# Nanobody variants at the surface of a putative pre-16S rRNA nuclease

Target, a putative pre-16S rRNA nuclease from Chthonomonas (possibly one domain of it): MKILGLDVGEKTIGVAISDEEERWAFPVQTIVRQEGWRRDMAAIRALVASEKIGRIVVGLPLTLEGQKGVQAQKVEAFLQILRRNVRIPIEVLDERFTTLEAERVLRSLESDFRRRKEVVDANAACLILQTYLDRRQHK

Starting binder, a 115-residue nanobody: EVQLVESGGGLVQTGDSLRLSCAASGSASDSFQSAWFRQAPGKQRELVARVGLEGTTYYADFAKVRFTISRDTAKQTVYLQMSSLRPEDTAVYYCAVNTFFGQYWGQGTQVTVSS

Predicted starting complex, target first:
Amino acid sequence: MKILGLDVGEKTIGVAISDEEERWAFPVQTIVRQEGWRRDMAAIRALVASEKIGRIVVGLPLTLEGQKGVQAQKVEAFLQILRRNVRIPIEVLDERFTTLEAERVLRSLESDFRRRKEVVDANAACLILQTYLDRRQHK
Amino acid sequence: EVQLVESGGGLVQTGDSLRLSCAASGSASDSFQSAWFRQAPGKQRELVARVGLEGTTYYADFAKVRFTISRDTAKQTVYLQMSSLRPEDTAVYYCAVNTFFGQYWGQGTQVTVSS
Repeated sequence: MKILGLDVGEKTIGVAISDEEERWAFPVQTIVRQEGWRRDMAAIRALVASEKIGRIVVGLPLTLEGQKGVQAQKVEAFLQILRRNVRIPIEVLDERFTTLEAERVLRSLESDFRRRKEVVDANAACLILQTYLDRRQHK
Repeated sequence: EVQLVESGGGLVQTGDSLRLSCAASGSASDSFQSAWFRQAPGKQRELVARVGLEGTTYYADFAKVRFTISRDTAKQTVYLQMSSLRPEDTAVYYCAVNTFFGQYWGQGTQVTVSS
């Protein structure tokens, strides 16, 4: 079965999917969030069914001190809704260590990053998912 | 935006070593993961090894002892050091990178190991 990775933002949700062997992550798409949650959840449920997803991983942007800021609280609100809308396991990835590496990479990018936001979101979800896959292999 | 070129393949004998290189053009500094895959004739492509941002590595079971993946960020190059090569290692080897702007694949380099 495949694993779905989500990077949940205020306006977008980045989507990545693993291979069948759960070893390599592919960026797939970015969902443009709608008012309310119903259309967003329908899009996620459609991906779960069409790609035969067995597990969802969601990134949680904690501070380096391990505290939940405004962004993490918004992701947790999303998670409460998601848990009501899918029947498969949902795991949360602590992004503290991947956040530092992502920031280093993003600082090397110029303003082009902002013009291609939707592409970057799917690839950020790919980083989340790949970090999760790597951690499973070393446990 | 990123082009990957593999090199270092060739015809070798059982027991030989080879070092594959994957040079990236463009902004490979935005990559967060690099990998080598291989595909033998009539078989599905399979992951050989991958390396992440912090140097975290993964190796397929067949590669754990004999192969080493590494990355030189200054040269924007990913390597696969292959030792103790066997005929079953015969395949086209592909490199791949995940970046914040996309996933990119090279054209592949042929490795042939004779008995």

The site comprised the target's strand W24–P27, the adjoining loop residue R23, and a helical surface that included N123, C126, L127, Q130 and D134. Binder side chains from all three CDRs and the framework gathered around W24. Numbering was sequential along each chain and followed no antibody scheme.

All structures, and all judgments of stronger, weaker or unchanged binding, were computed rather than measured. Each variant was built on and compared with the best design so far, termed the working design.

## CDR1 and CDR2 along the strand and helix

When the binder underwent Q33L/E54A/T56R, its complex was predicted to form less readily. Originally, Q33 lay against the target's W24 and Q130, E54 sat near the like-charged target E101, and T56 touched target H138. The variant could not be placed reliably, so its contacts offered no explanation.

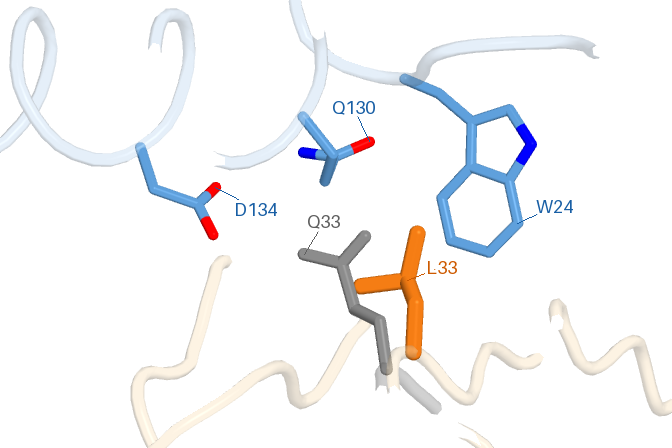
Q33L near target W24, Q130 and D134, with the old side chain gray, the new one orange and target residues blue. Each close-up shows one of several predicted models, with close polar atoms joined by dashes; the text follows the consensus of the predictions, so the two can differ.

With Q33S/T57I in place, the modelled binder appeared to outbind the working design by a wide margin. In CDR1, S33 kept the contact with target W24 but left Q130. In CDR2, position 57 had lacked a steady partner and now hydrogen-bonded through its backbone to target Q137. A smaller residue at 33 may have eased the fit, although neither change was tested alone. Both were carried forward.

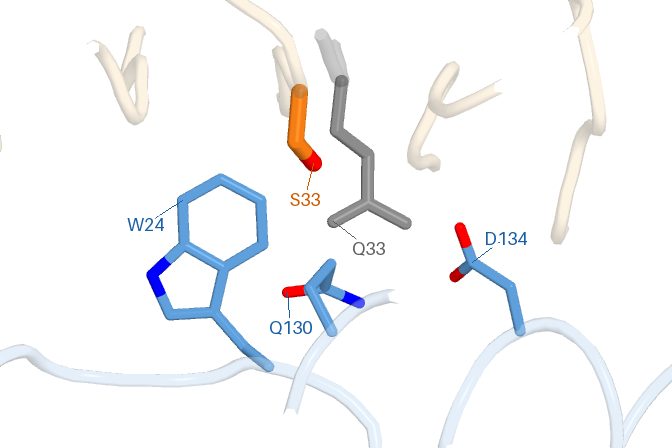
Q33S with target W24, Q130 and D134.

Carrying S33L/E54A/N98Q, the binder plausibly bound worse, according to the calculation. L33 reached target Q130 again, and A54 nearly lost touch with target E101. In CDR3, Q98 hydrogen-bonded to target N123 but gave up N98's contact with W24 and its bond to the A25 backbone. The binder's I57 also lost its bond to Q137. The longer amide perhaps suited the strand poorly.

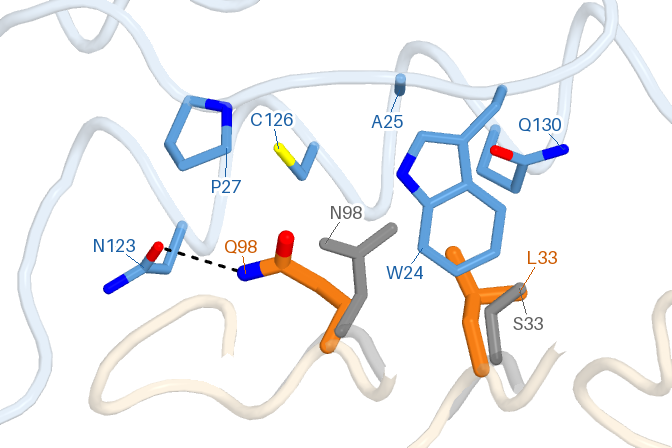
N98Q and S33L among target W24, A25, N123, C126 and Q130.

For T56S/A96I, the predicted outcome was a loss of affinity. S56 still touched target H138 but lacked the threonine's hydrogen bond to D134. At the base of CDR3, I96 pressed on target W24, which alanine had only grazed, while binder F100 lost target L106 and V119. The added bulk may have displaced the loop.

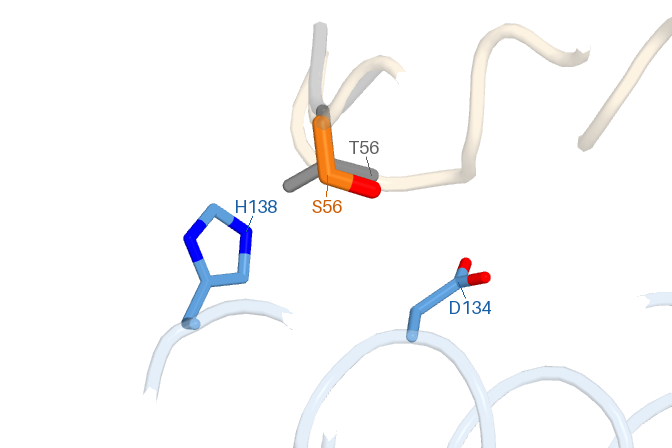
T56S near target D134 and H138, with the old binder laid onto the new pose.

After R50H/L53K in CDR2, the complex was expected to form less readily. R50 had made a salt bridge to target D134 and hydrogen bonds to Q137 and the R23 backbone, whereas H50 kept only the packing on W24. K53 paired with target E101 but abandoned L127 and T131. The new salt bridge apparently could not replace the arginine's network.

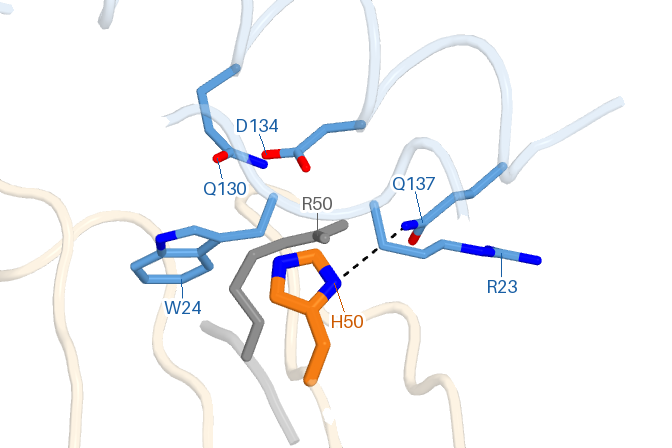
R50H with target R23, W24, Q130, D134 and Q137.

With L53Y/Y58F/N98G, the binder appeared in the model to fall far short of the working design. L53 had rested on target E101, L127 and T131, Y58 on R23, and N98 on W24 and C126. Glycine removed the amide that had bonded to target A25, but without a dependable pose no change could be singled out.

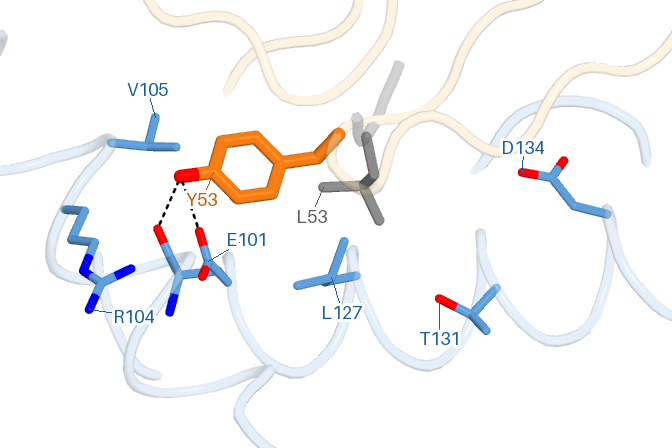
L53Y near target E101, L127, T131 and D134.

## CDR3 and its neighbors at the strand and the V119 loop

The S27Y/Q103W variant was computed to bind much worse. S27 in CDR1 had only brushed target R115, but Q103 in CDR3 had lain along target W24, F26 and P27 and hydrogen-bonded to the A25 backbone. Tryptophan may have been too bulky there, though the variant's placement was too uncertain to tell.

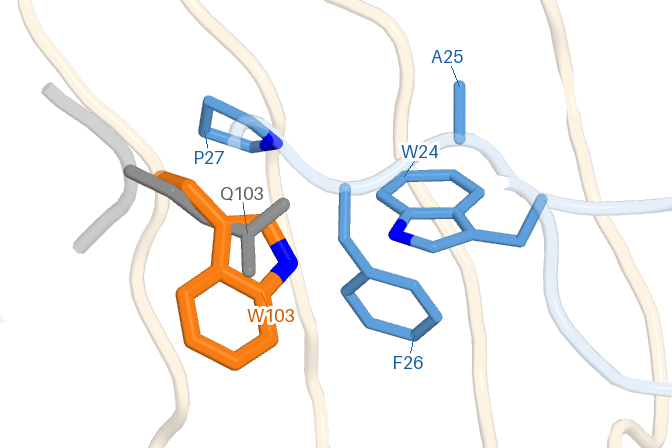
Q103W beside target W24, A25, F26 and P27.

For F100V alone, the prediction was a gain of affinity. Valine retained the CDR3 phenylalanine's contacts with target V105, V119 and L127 and relinquished A102 and L106. Its backbone bonded to the backbone of target V120 instead of to N123, and binder D30 gained a salt bridge to R115. A compact hydrophobic residue seemed to seat the loop better, and V100 was retained.

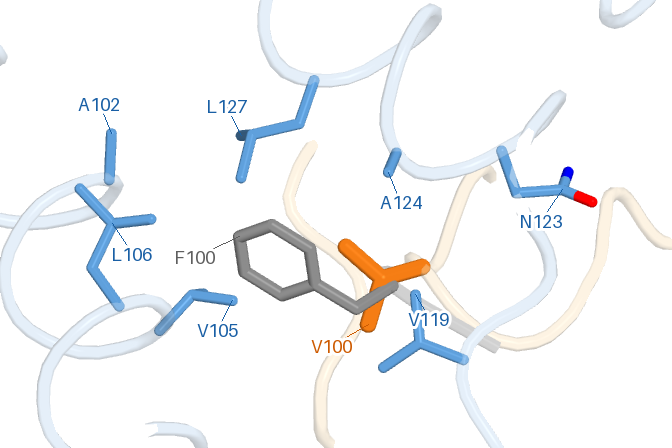
F100V among target V105, L106, V119, N123 and L127.

When the binder took on T56S/T99S, the complex was predicted to form less readily. S56 lost the threonine's packing on target Q137 and its hydrogen bond to H138. Binder position 99 hardly met target N123 in either form, yet neighboring V100 lost its bond to V120. The threonine methyl groups may have helped to hold the loops in shape.

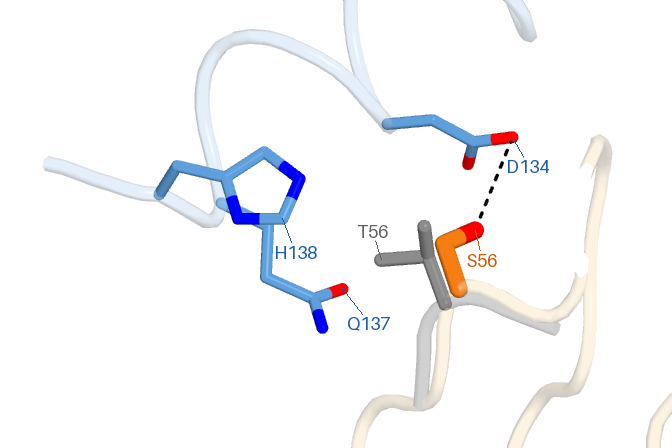
T56S with target D134, Q137 and H138.

With S33A/L53S/F101Y in place, the binder appeared to outbind the working design in the model. A33 kept contact with target W24 and Q130. S53 traded much of the leucine's packing for hydrogen bonds to the side chain and backbone of target T131, and binder E54 moved against R135. In CDR3, Y101 stayed on target V119, left R115 and E118, and gained a backbone bond to N123. A small hydroxyl side chain plausibly suited the polar helix face, but credit could not be divided. All three changes entered the working design.

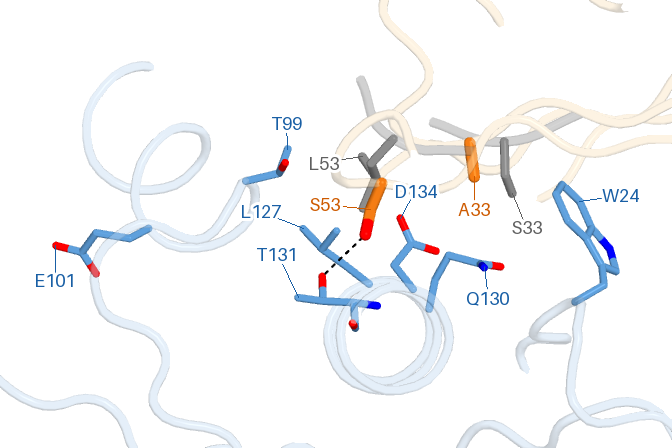
L53S and S33A with target W24, L127, Q130, T131 and D134.

Bearing G52S/A96L/Y101N, the binder was computed to bind far worse. S52 in CDR2 scarcely touched target D134, L96 leaned on W24, and N101 kept the backbone bond to N123 but lost V119. Binder S53 also lost its bonds to T131, suggesting that a side chain at 52 or extra bulk at 96 had disturbed the fit.

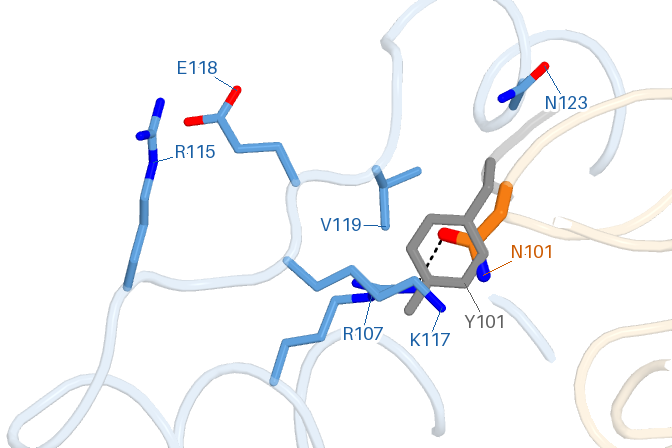
Y101N near target R115, E118, V119 and N123.

For T99A, a loss of affinity was predicted. Both versions of this CDR3 residue merely skimmed target N123, so direct contacts did not explain the result. Binder N98 lost target C126 and T56 lost D134, consistent with an indirect effect on loop shape.

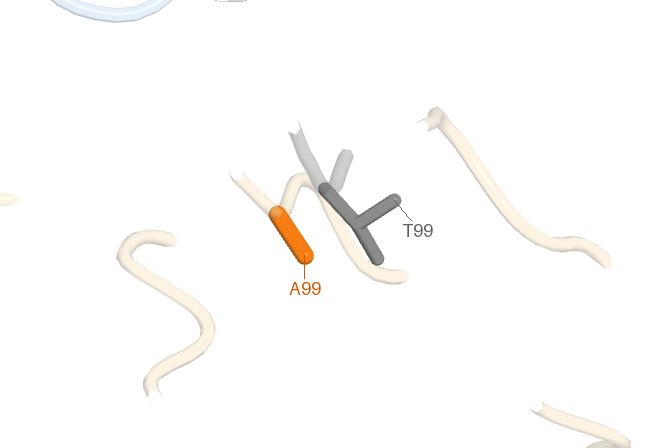
T99A, with no target residue close enough to be drawn.

## The R23–W24 edge and the D134 helix face

After Y58N, the complex was expected to form about as readily as before. The CDR2 tyrosine had rested on target R23, while asparagine touched and hydrogen-bonded to both R23 and Q137. Polar bonds apparently made up for the ring, but the working design kept Y58.

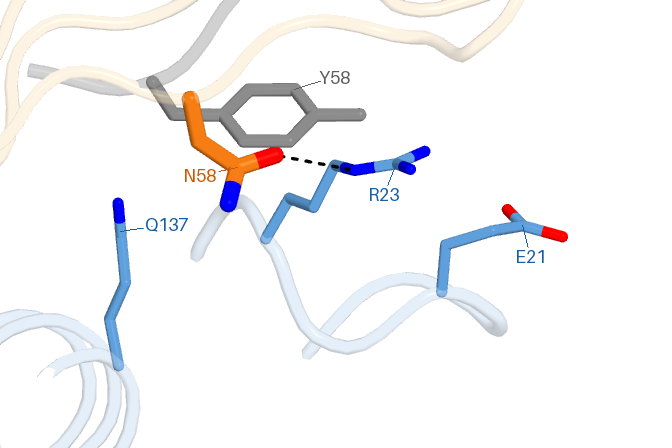
Y58N with target E21, R23 and Q137.

With A96M/G102Y, the modelled binder appeared to underperform the working design badly. These small CDR3 residues had been in only marginal contact with target W24 and N123, respectively. No trustworthy pose emerged, so crowding by the larger side chains remained a conjecture.

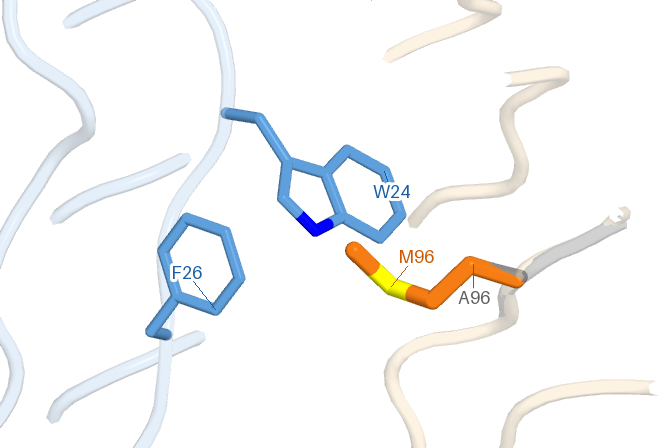
A96M near target W24 and F26, with the variant laid onto the earlier design's pose.

The A33V/S34Y/G52L variant was computed to bind much worse. V33 kept target W24 and Q130, Y34 in CDR1 added almost no contact, and L52 reached Q137. The binder shifted, and its R50 lost D134 and Q137 and approached the like-charged target R23. The added volume probably forced this rearrangement.

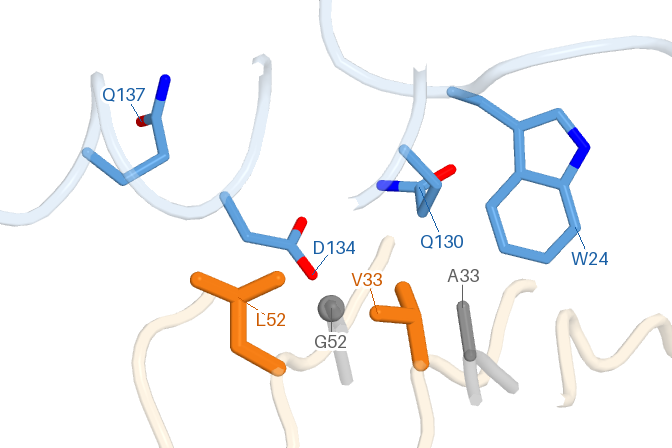
A33V and G52L with target W24, Q130, D134 and Q137.

For S53Y/V100K, the predicted outcome was a large loss of affinity. Y53 lay on target L127 and Q130 but forfeited the serine's bonds to T131. K100 touched target E103 but no longer V119, and binder F32 lost C126 and L127. Both a ring against the helix and a charge at a hydrophobic patch were plausible causes.

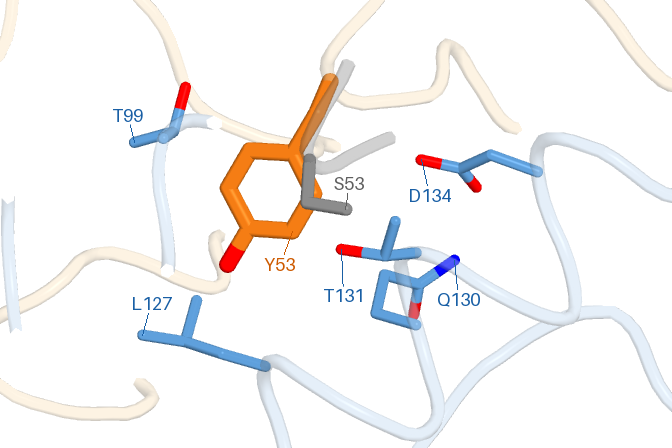
S53Y with target T99, L127, Q130, T131 and D134.

When the binder underwent R50K/Y101K, the complex was predicted to form about as readily. K50 reproduced the arginine's contacts with target R23, W24, D134 and Q137, suggesting that a long cationic side chain sufficed. K101 lost target V119 but preserved the backbone bond to N123. Neither change was adopted.

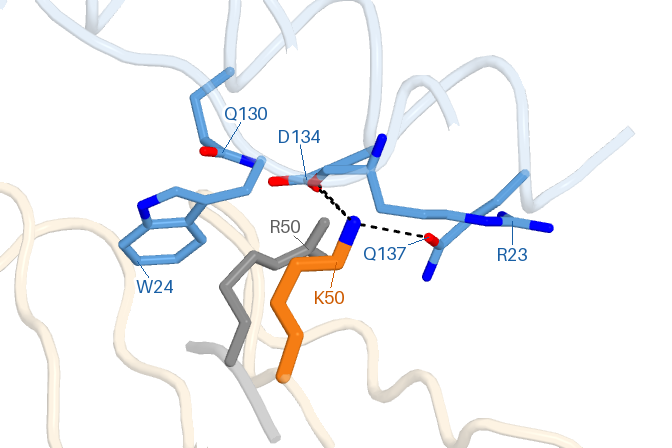
R50K with target R23, W24, Q130, D134 and Q137.

With R50S/G52K/Y58L in place, the binder appeared in the model to trail the working design by far. S50 retained only target W24, K52 took over the salt bridge to D134, and L58 moved from R23 to Q137. The pose shifted and binder S53 lost its bonds to T131. Supplying the charge from position 52 evidently did not restore the arrangement.

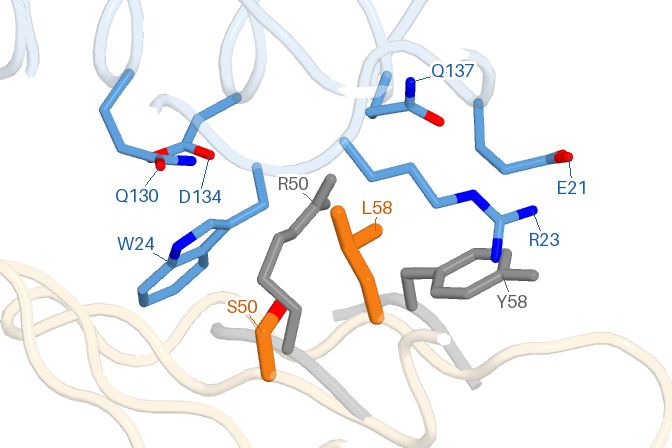
R50S and Y58L with target R23, W24, D134 and Q137.

## The interface as a whole

The best design carried Q33A/L53S/T57I/F100V/F101Y relative to the start. It was predicted to bind far better than the starting nanobody, with a confidently modelled interface.

Final sequence: EVQLVESGGGLVQTGDSLRLSCAASGSASDSFASAWFRQAPGKQRELVARVGSEGTIYYADFAKVRFTISRDTAKQTVYLQMSSLRPEDTAVYYCAVNTVYGQYWGQGTQVTVSS

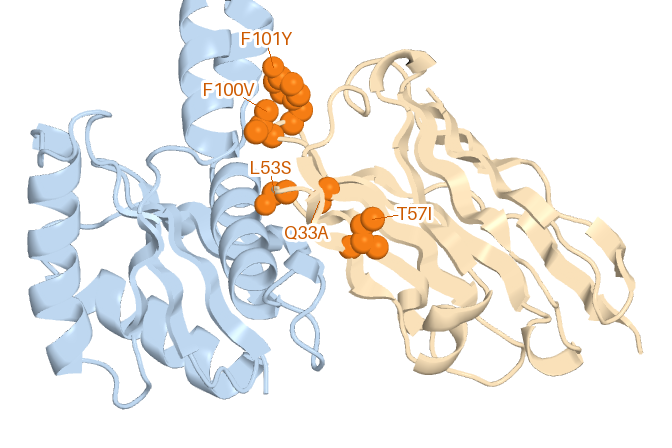
The final complex, with the target pale blue, the binder pale orange and side chains that differ from the start as orange spheres.

The predictions favored enclosing target W24 with binder A33, A35, F37, R50 and N98, while the amides of N98 and Q103 bonded to the A25 backbone and F32 covered C126 and L127. Along the target helix, they favored arginine or lysine at binder position 50 for D134, serine at 53 for T131, and a backbone bond from I57 to Q137. Binder position 100 did best with compact, hydrophobic valine near target V119, while 58 accepted tyrosine or asparagine and 101 tolerated lysine.

The predictions argued against leucine or valine at binder position 33, enlarging G52 or A96, tyrosine at 53, shortening 50, and trimming T56 or T99. Most of these changes were tested only in combination, making them less certain guides than the isolated changes at 58, 99 and 100.